User: The target is a bacterial LemA family protein.

Target sequence: MTMTKLFRTIILFSLMTTLFTNCGYNHIQELDEEVTASWAEVLNQYKRRADLVPNLVSAVKGFANQEKDIMKGIAEARAKIGSIQATPELVNNPESLKQFDQAQGQLGSALSRLLMIQENYPQLKSDQHFSDLMAQLEGTENRITVARNRFIKATKEFNVYIRKFPAVLTAKAFGYEAKATFTVEDQKTIENAPKVEF

Starting minibinder: SNHDDEEELKESIKQFMEINKKFSEMEPDETLSPDSRIKIYHDKMKAVVEEKAKNGELTDQAILLFMMLLLLLEMILAIN

Advisor: All structures and binding outcomes here are computer predictions, not measurements.

User: What happens with the binder edits Asp5 to Tyr and Asn20 to Lys?

Advisor: They are predicted to destabilize the complex greatly. Asp5, in the binder's first helix, forms a salt bridge with target Lys5, which tyrosine cannot replace. Asn20 only grazes target Phe165. The variant has no reliable placement, so blaming the lost charge pair is an inference.

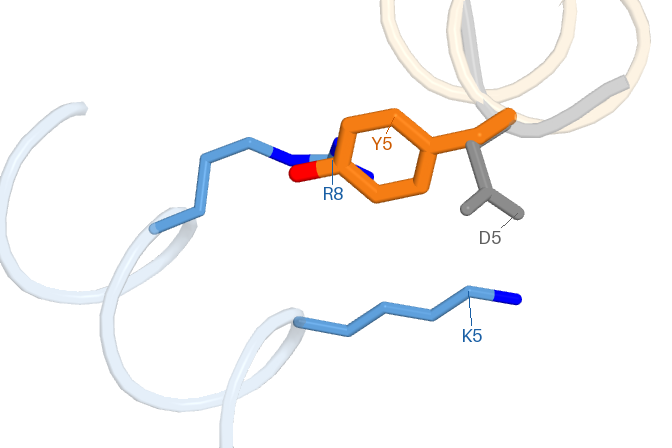
Asp5 to Tyr, overlaid on the earlier pose, with the old side chain gray, the new one orange, and target Lys5 and Arg8 blue. Each close-up shows one of several predicted models, with close polar atoms joined by dashes; a bond that most other predictions lack is treated as absent in the text.

User: Back on the starting design, what about Glu27 to Trp and Met68 to Trp?

Advisor: That is a large predicted loss. Glu27 is a peripheral loop residue, while Met68, in the third helix, rests against target Ile10 and Phe13. A rigid indole may not fit where flexible methionine does, though the new contacts are uncertain.

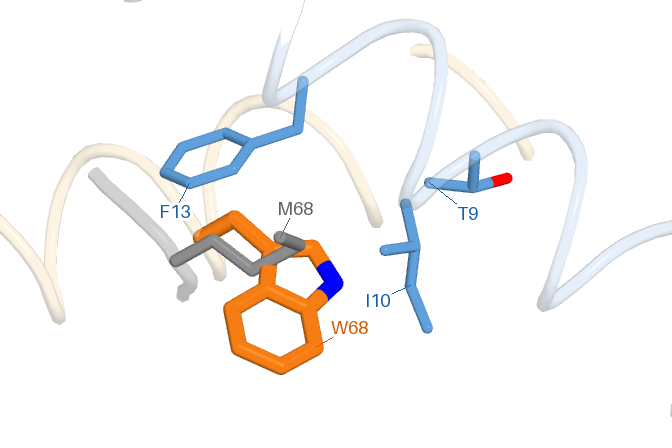
Met68 to Trp beside target Thr9, Ile10 and Phe13.

User: And Ile19 to Val with Tyr41 to Phe?

Advisor: The modelled interaction gets much weaker, with no dependable binding geometry. Ile19 hardly reaches target Phe198. Tyr41, in the second helix, lies against target Phe165 and Val168 and hydrogen-bonds to the Phe165 backbone. Phenylalanine lacks the hydroxyl for that bond, a plausible cause.

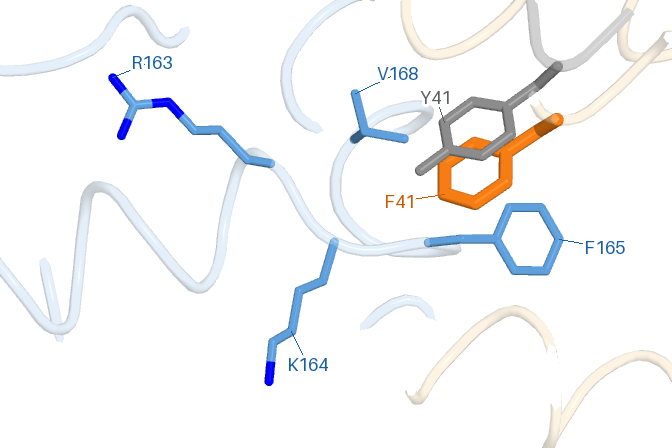
Tyr41 to Phe with target Arg163, Lys164, Phe165 and Val168.

User: What do Pro34 to Leu and Ser36 to Gln do?

Advisor: This variant is predicted to bind far more tightly and becomes the working design. Pro34, in the second helix, makes no lasting contact, whereas leucine nestles among target Ile162, Val168, Ala171 and Lys172. Position 36 stays off the interface, so filling this largely nonpolar patch is the likelier explanation. Binder Arg37 also loses a close like-charge encounter with target Arg163.

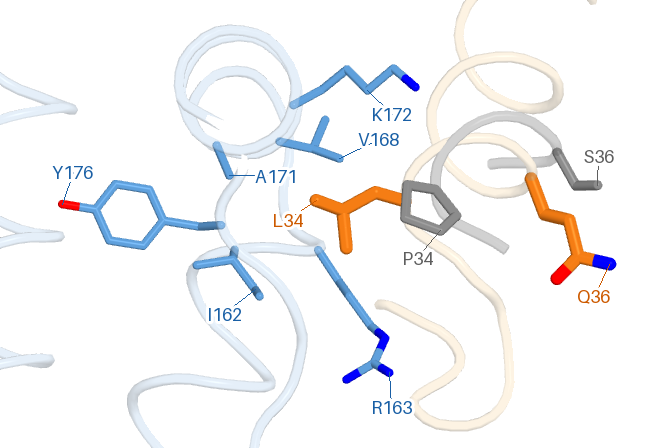
Pro34 to Leu and Ser36 to Gln with target Ile162, Val168, Ala171 and Lys172.

User: From there, how do Asp60 to Trp and Met68 to Phe fare?

Advisor: They are predicted to diminish binding sharply, leaving the binder's placement unresolved. Asp60 only skims target Met1. Both aromatic replacements of Met68 accompany losses, suggesting that target Ile10 and Phe13 suit a flexible neighbor, but neither edit comes alone.

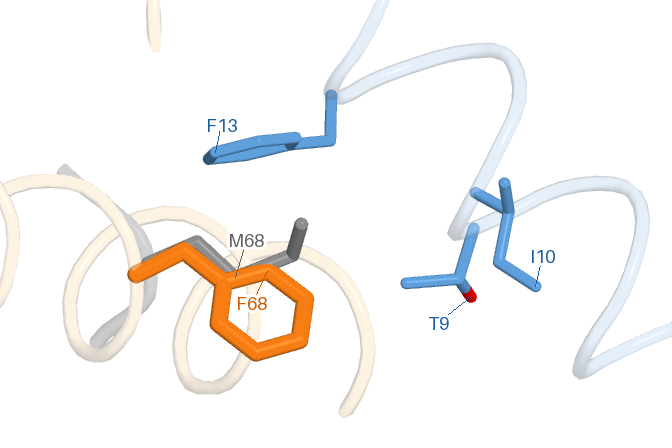
Met68 to Phe near target Thr9, Ile10 and Phe13.

User: What about Asp35 to Arg and Leu69 to Val?

Advisor: This step brings a large predicted loss and no trustworthy structure. Asp35 pairs with target Lys172, so arginine could turn attraction into repulsion. Leu69 touches target Phe13, which the shorter valine may struggle to reach.

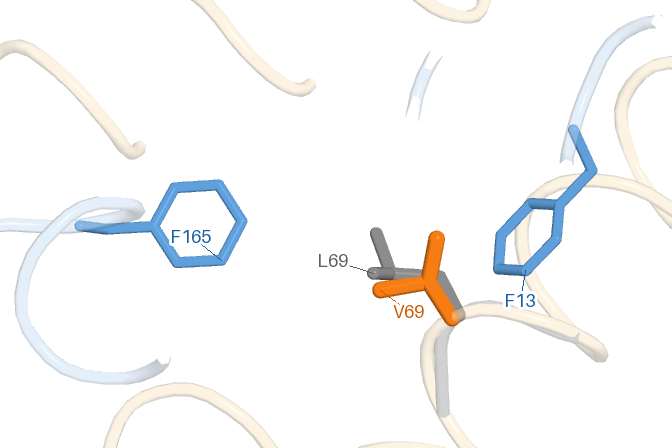
Leu69 to Val, overlaid on the earlier pose, with target Phe13 and Phe165.

User: Suppose the edits are Leu34 to Tyr and Ile76 to Trp?

Advisor: The modelled interaction gets far weaker. Leu34 fills the patch around target Val168, and Ile76, in the third helix, meets target Leu169 and Lys172. Two large rings might crowd this region, but their positions cannot be established.

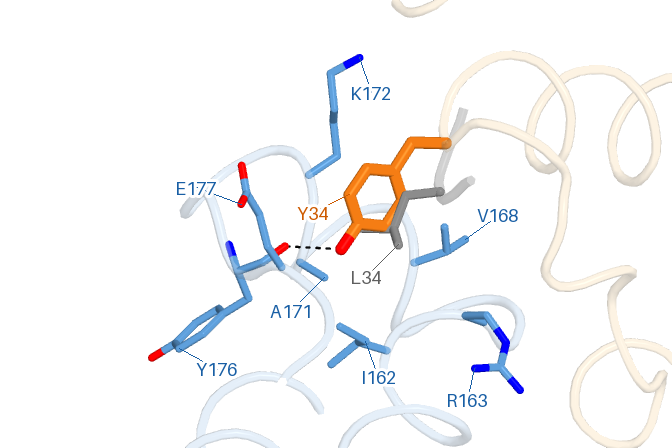
Leu34 to Tyr among target Ile162, Val168, Ala171, Lys172 and Tyr176.

User: And Leu69 to Phe with Ile76 to Tyr?

Advisor: Together they are predicted to destabilize the complex severely, and no clear arrangement emerges. Rings replace the aliphatic side chains that meet target Phe13, Leu169 and Lys172. Shape may matter here as much as hydrophobicity.

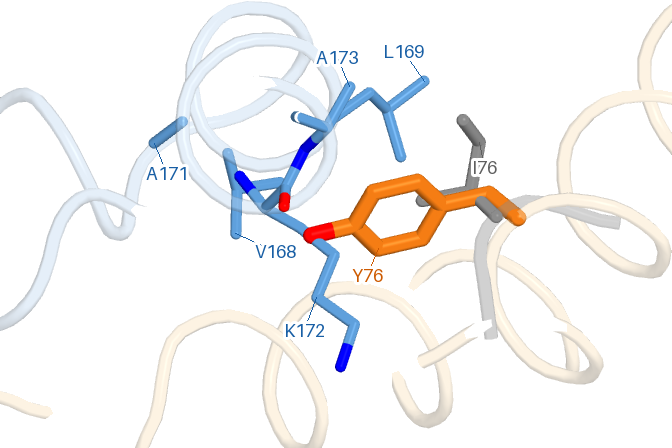
Ile76 to Tyr, overlaid on the earlier pose, near target Leu169, Lys172 and Ala173.

User: What comes of Asn20 to Thr and Leu73 to Met?

Advisor: They give a predicted gain, and both join the working design. Thr20 keeps asparagine's contact with target Phe165. Leu73 touches target Leu169, while methionine reaches Phe165 too. Its longer, pliable chain may help by spanning these nonpolar residues, though threonine could also contribute.

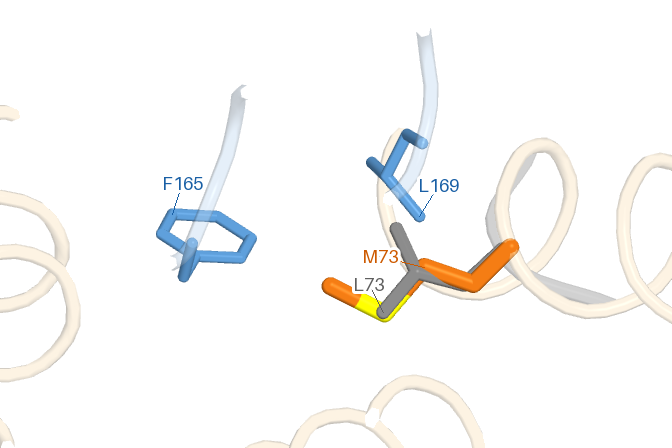
Leu73 to Met beside target Phe165 and Leu169.

User: How about Pro28 to Phe and Asp29 to Trp?

Advisor: The variant is predicted to bind much more weakly, and its contacts are unclear. Pro28, in the loop after the first helix, sits against target Val160, Arg163 and Lys164, while Asp29 just brushes Arg163. Trading proline's rigidity for bulk may distort the loop.

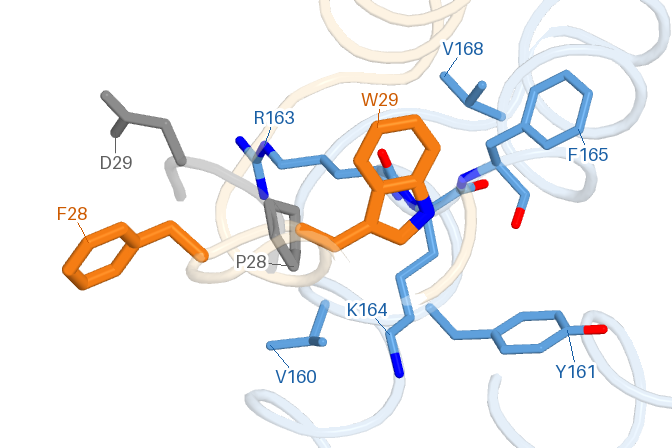
Pro28 to Phe and Asp29 to Trp, overlaid on the earlier pose, with target Val160, Arg163 and Lys164.

User: What follows from Leu34 to Ala and Met45 to Thr?

Advisor: The modelled interaction gets weaker. Of leucine's contacts, alanine retains only a faint touch on target Val168. Threonine gives up Met45's contact with target Phe165. Both edits shrink the second helix's nonpolar face, so either could be responsible.

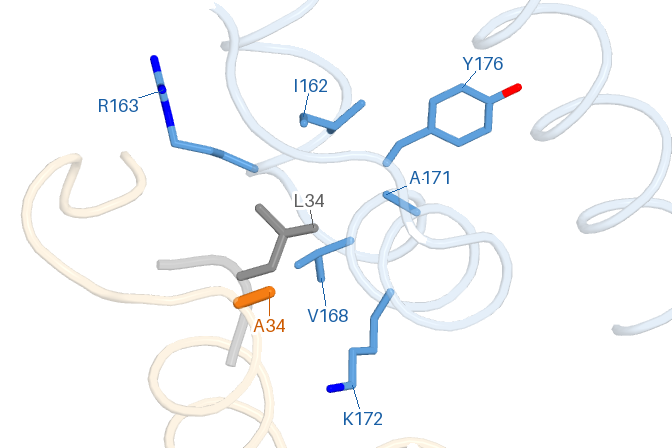
Leu34 to Ala with target Ile162, Val168, Ala171 and Lys172.

User: And Pro28 to Gln with Ile38 to Trp?

Advisor: The predicted loss is large, with no settled docking position. Ile38 fits against target Val168, Leu169 and Lys172, where tryptophan may be too big. Removing proline could also loosen the loop beside target Arg163.

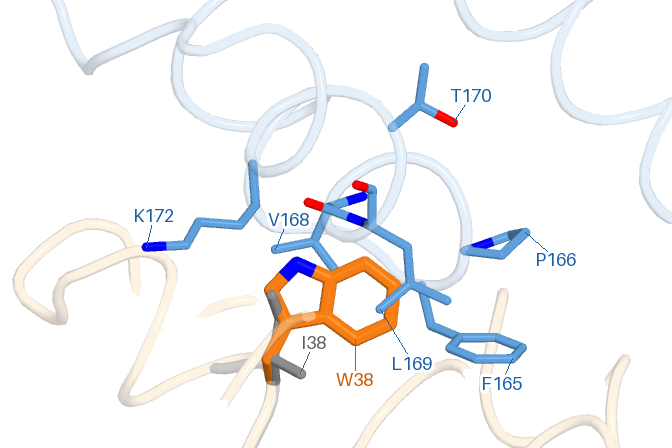
Ile38 to Trp, overlaid on the earlier pose, near target Val168, Leu169 and Lys172.

User: What do Leu32 to Asp and Leu34 to Trp give?

Advisor: They are predicted to diminish binding. Tryptophan keeps leucine's partners and adds target Tyr176 and Glu177. However, the binder's loop loses its backbone hydrogen bonds from positions 30 and 32 to target Arg163. That may outweigh the wider contact, though either edit could be what shifts the loop.

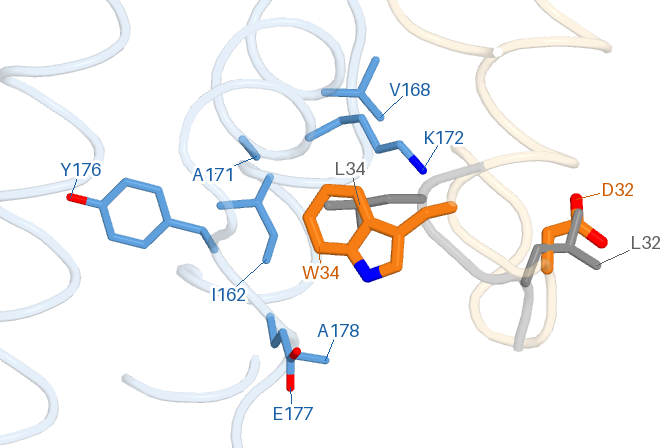
Leu34 to Trp and Leu32 to Asp with target Ile162, Val168, Tyr176 and Glu177.

User: How do Asp5 to Glu and Met73 to Asp compare?

Advisor: This design is predicted to bind far more weakly. Glu5 still forms a salt bridge, with target Arg8 instead of Lys5. Asp73 loses target Phe165 and scarcely meets Leu169, and other third-helix contacts disappear. Placing a charge against that nonpolar surface is the likelier problem.

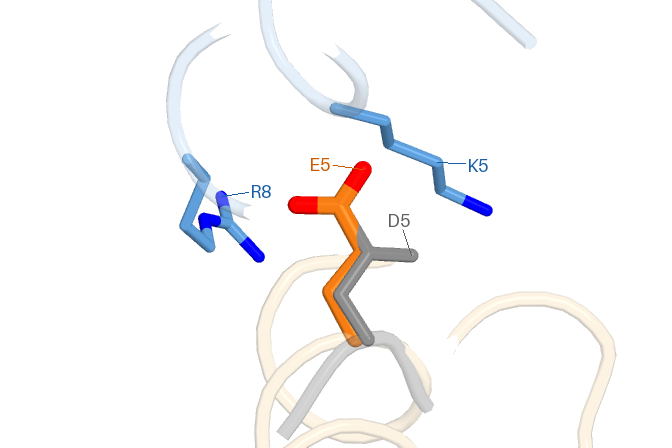
Asp5 to Glu beside target Lys5 and Arg8.

User: What about Lys39 to Glu and Leu69 to Gln?

Advisor: Predicted binding is about unchanged, so neither is kept. Position 39 makes no consistent contact either way. Glutamine preserves leucine's contact with target Phe13 and adds Phe165, so a polar side chain seems tolerable here. The contacts do not explain the absence of a gain.

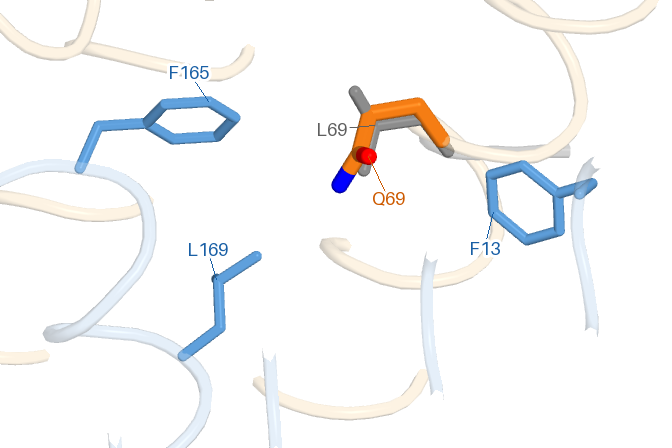
Leu69 to Gln with target Phe13, Phe165 and Leu169.

User: And Leu32 to Gly with Arg37 to Thr?

Advisor: The modelled interaction holds roughly level, and the working design stays. Glycine keeps the backbone hydrogen bond to target Arg163, which needs no side chain. Threonine loses Arg37's hydrogen bond to the Arg163 backbone but still touches that residue and adds target Val168, perhaps compensating.

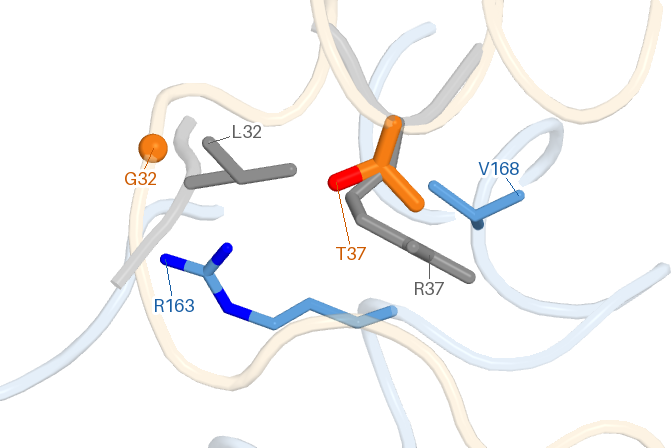
Arg37 to Thr and Leu32 to Gly near target Arg163 and Val168.

User: Which design ranks highest overall?

Advisor: The one carrying Asn20 to Thr, Pro34 to Leu, Ser36 to Gln and Leu73 to Met, which is predicted to bind far more tightly than the start.

Its sequence: SNHDDEEELKESIKQFMEITKKFSEMEPDETLSLDQRIKIYHDKMKAVVEEKAKNGELTDQAILLFMMLLLLMEMILAIN

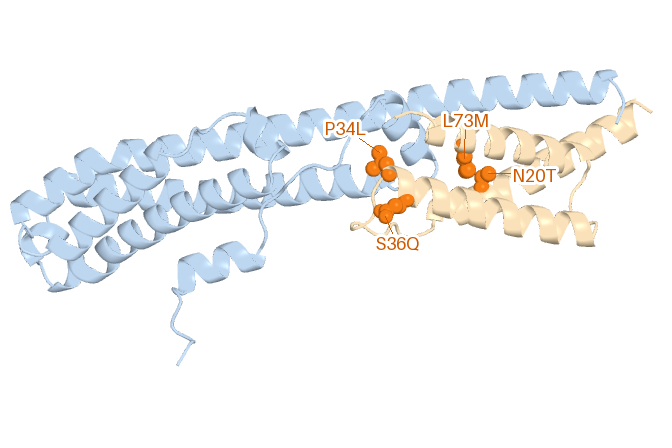
The final complex, with the target pale blue, the binder pale orange, and side chains changed from the start as orange spheres.

User: What does this target want from a binder?

Advisor: The predictions favor well-fitted nonpolar side chains on two surfaces. Around target Phe165, Val168 and Leu169, these are binder Leu34, Ile38, Met45, Met73 and Ile76, joined by Tyr41 with its hydrogen-bonding hydroxyl. Along the target helix bearing Thr9 and Phe13, they are binder Met68 and the leucines at 64, 65, 69 and 72, although 69 appears to accept glutamine.

The favored design also pairs binder Asp5 and Glu8 with target Lys5, and binder Asp35 with target Lys172. Its Pro28 loop offers backbone hydrogen bonds to target Arg163.

Because the edits come in pairs, individual preferences remain inferences. The predictions argue against aromatic rings at binder positions 34, 38, 68 and 76, trimming 34 and 45 together, replacing Pro28, reversing the charge at 35, or putting an acid at 73.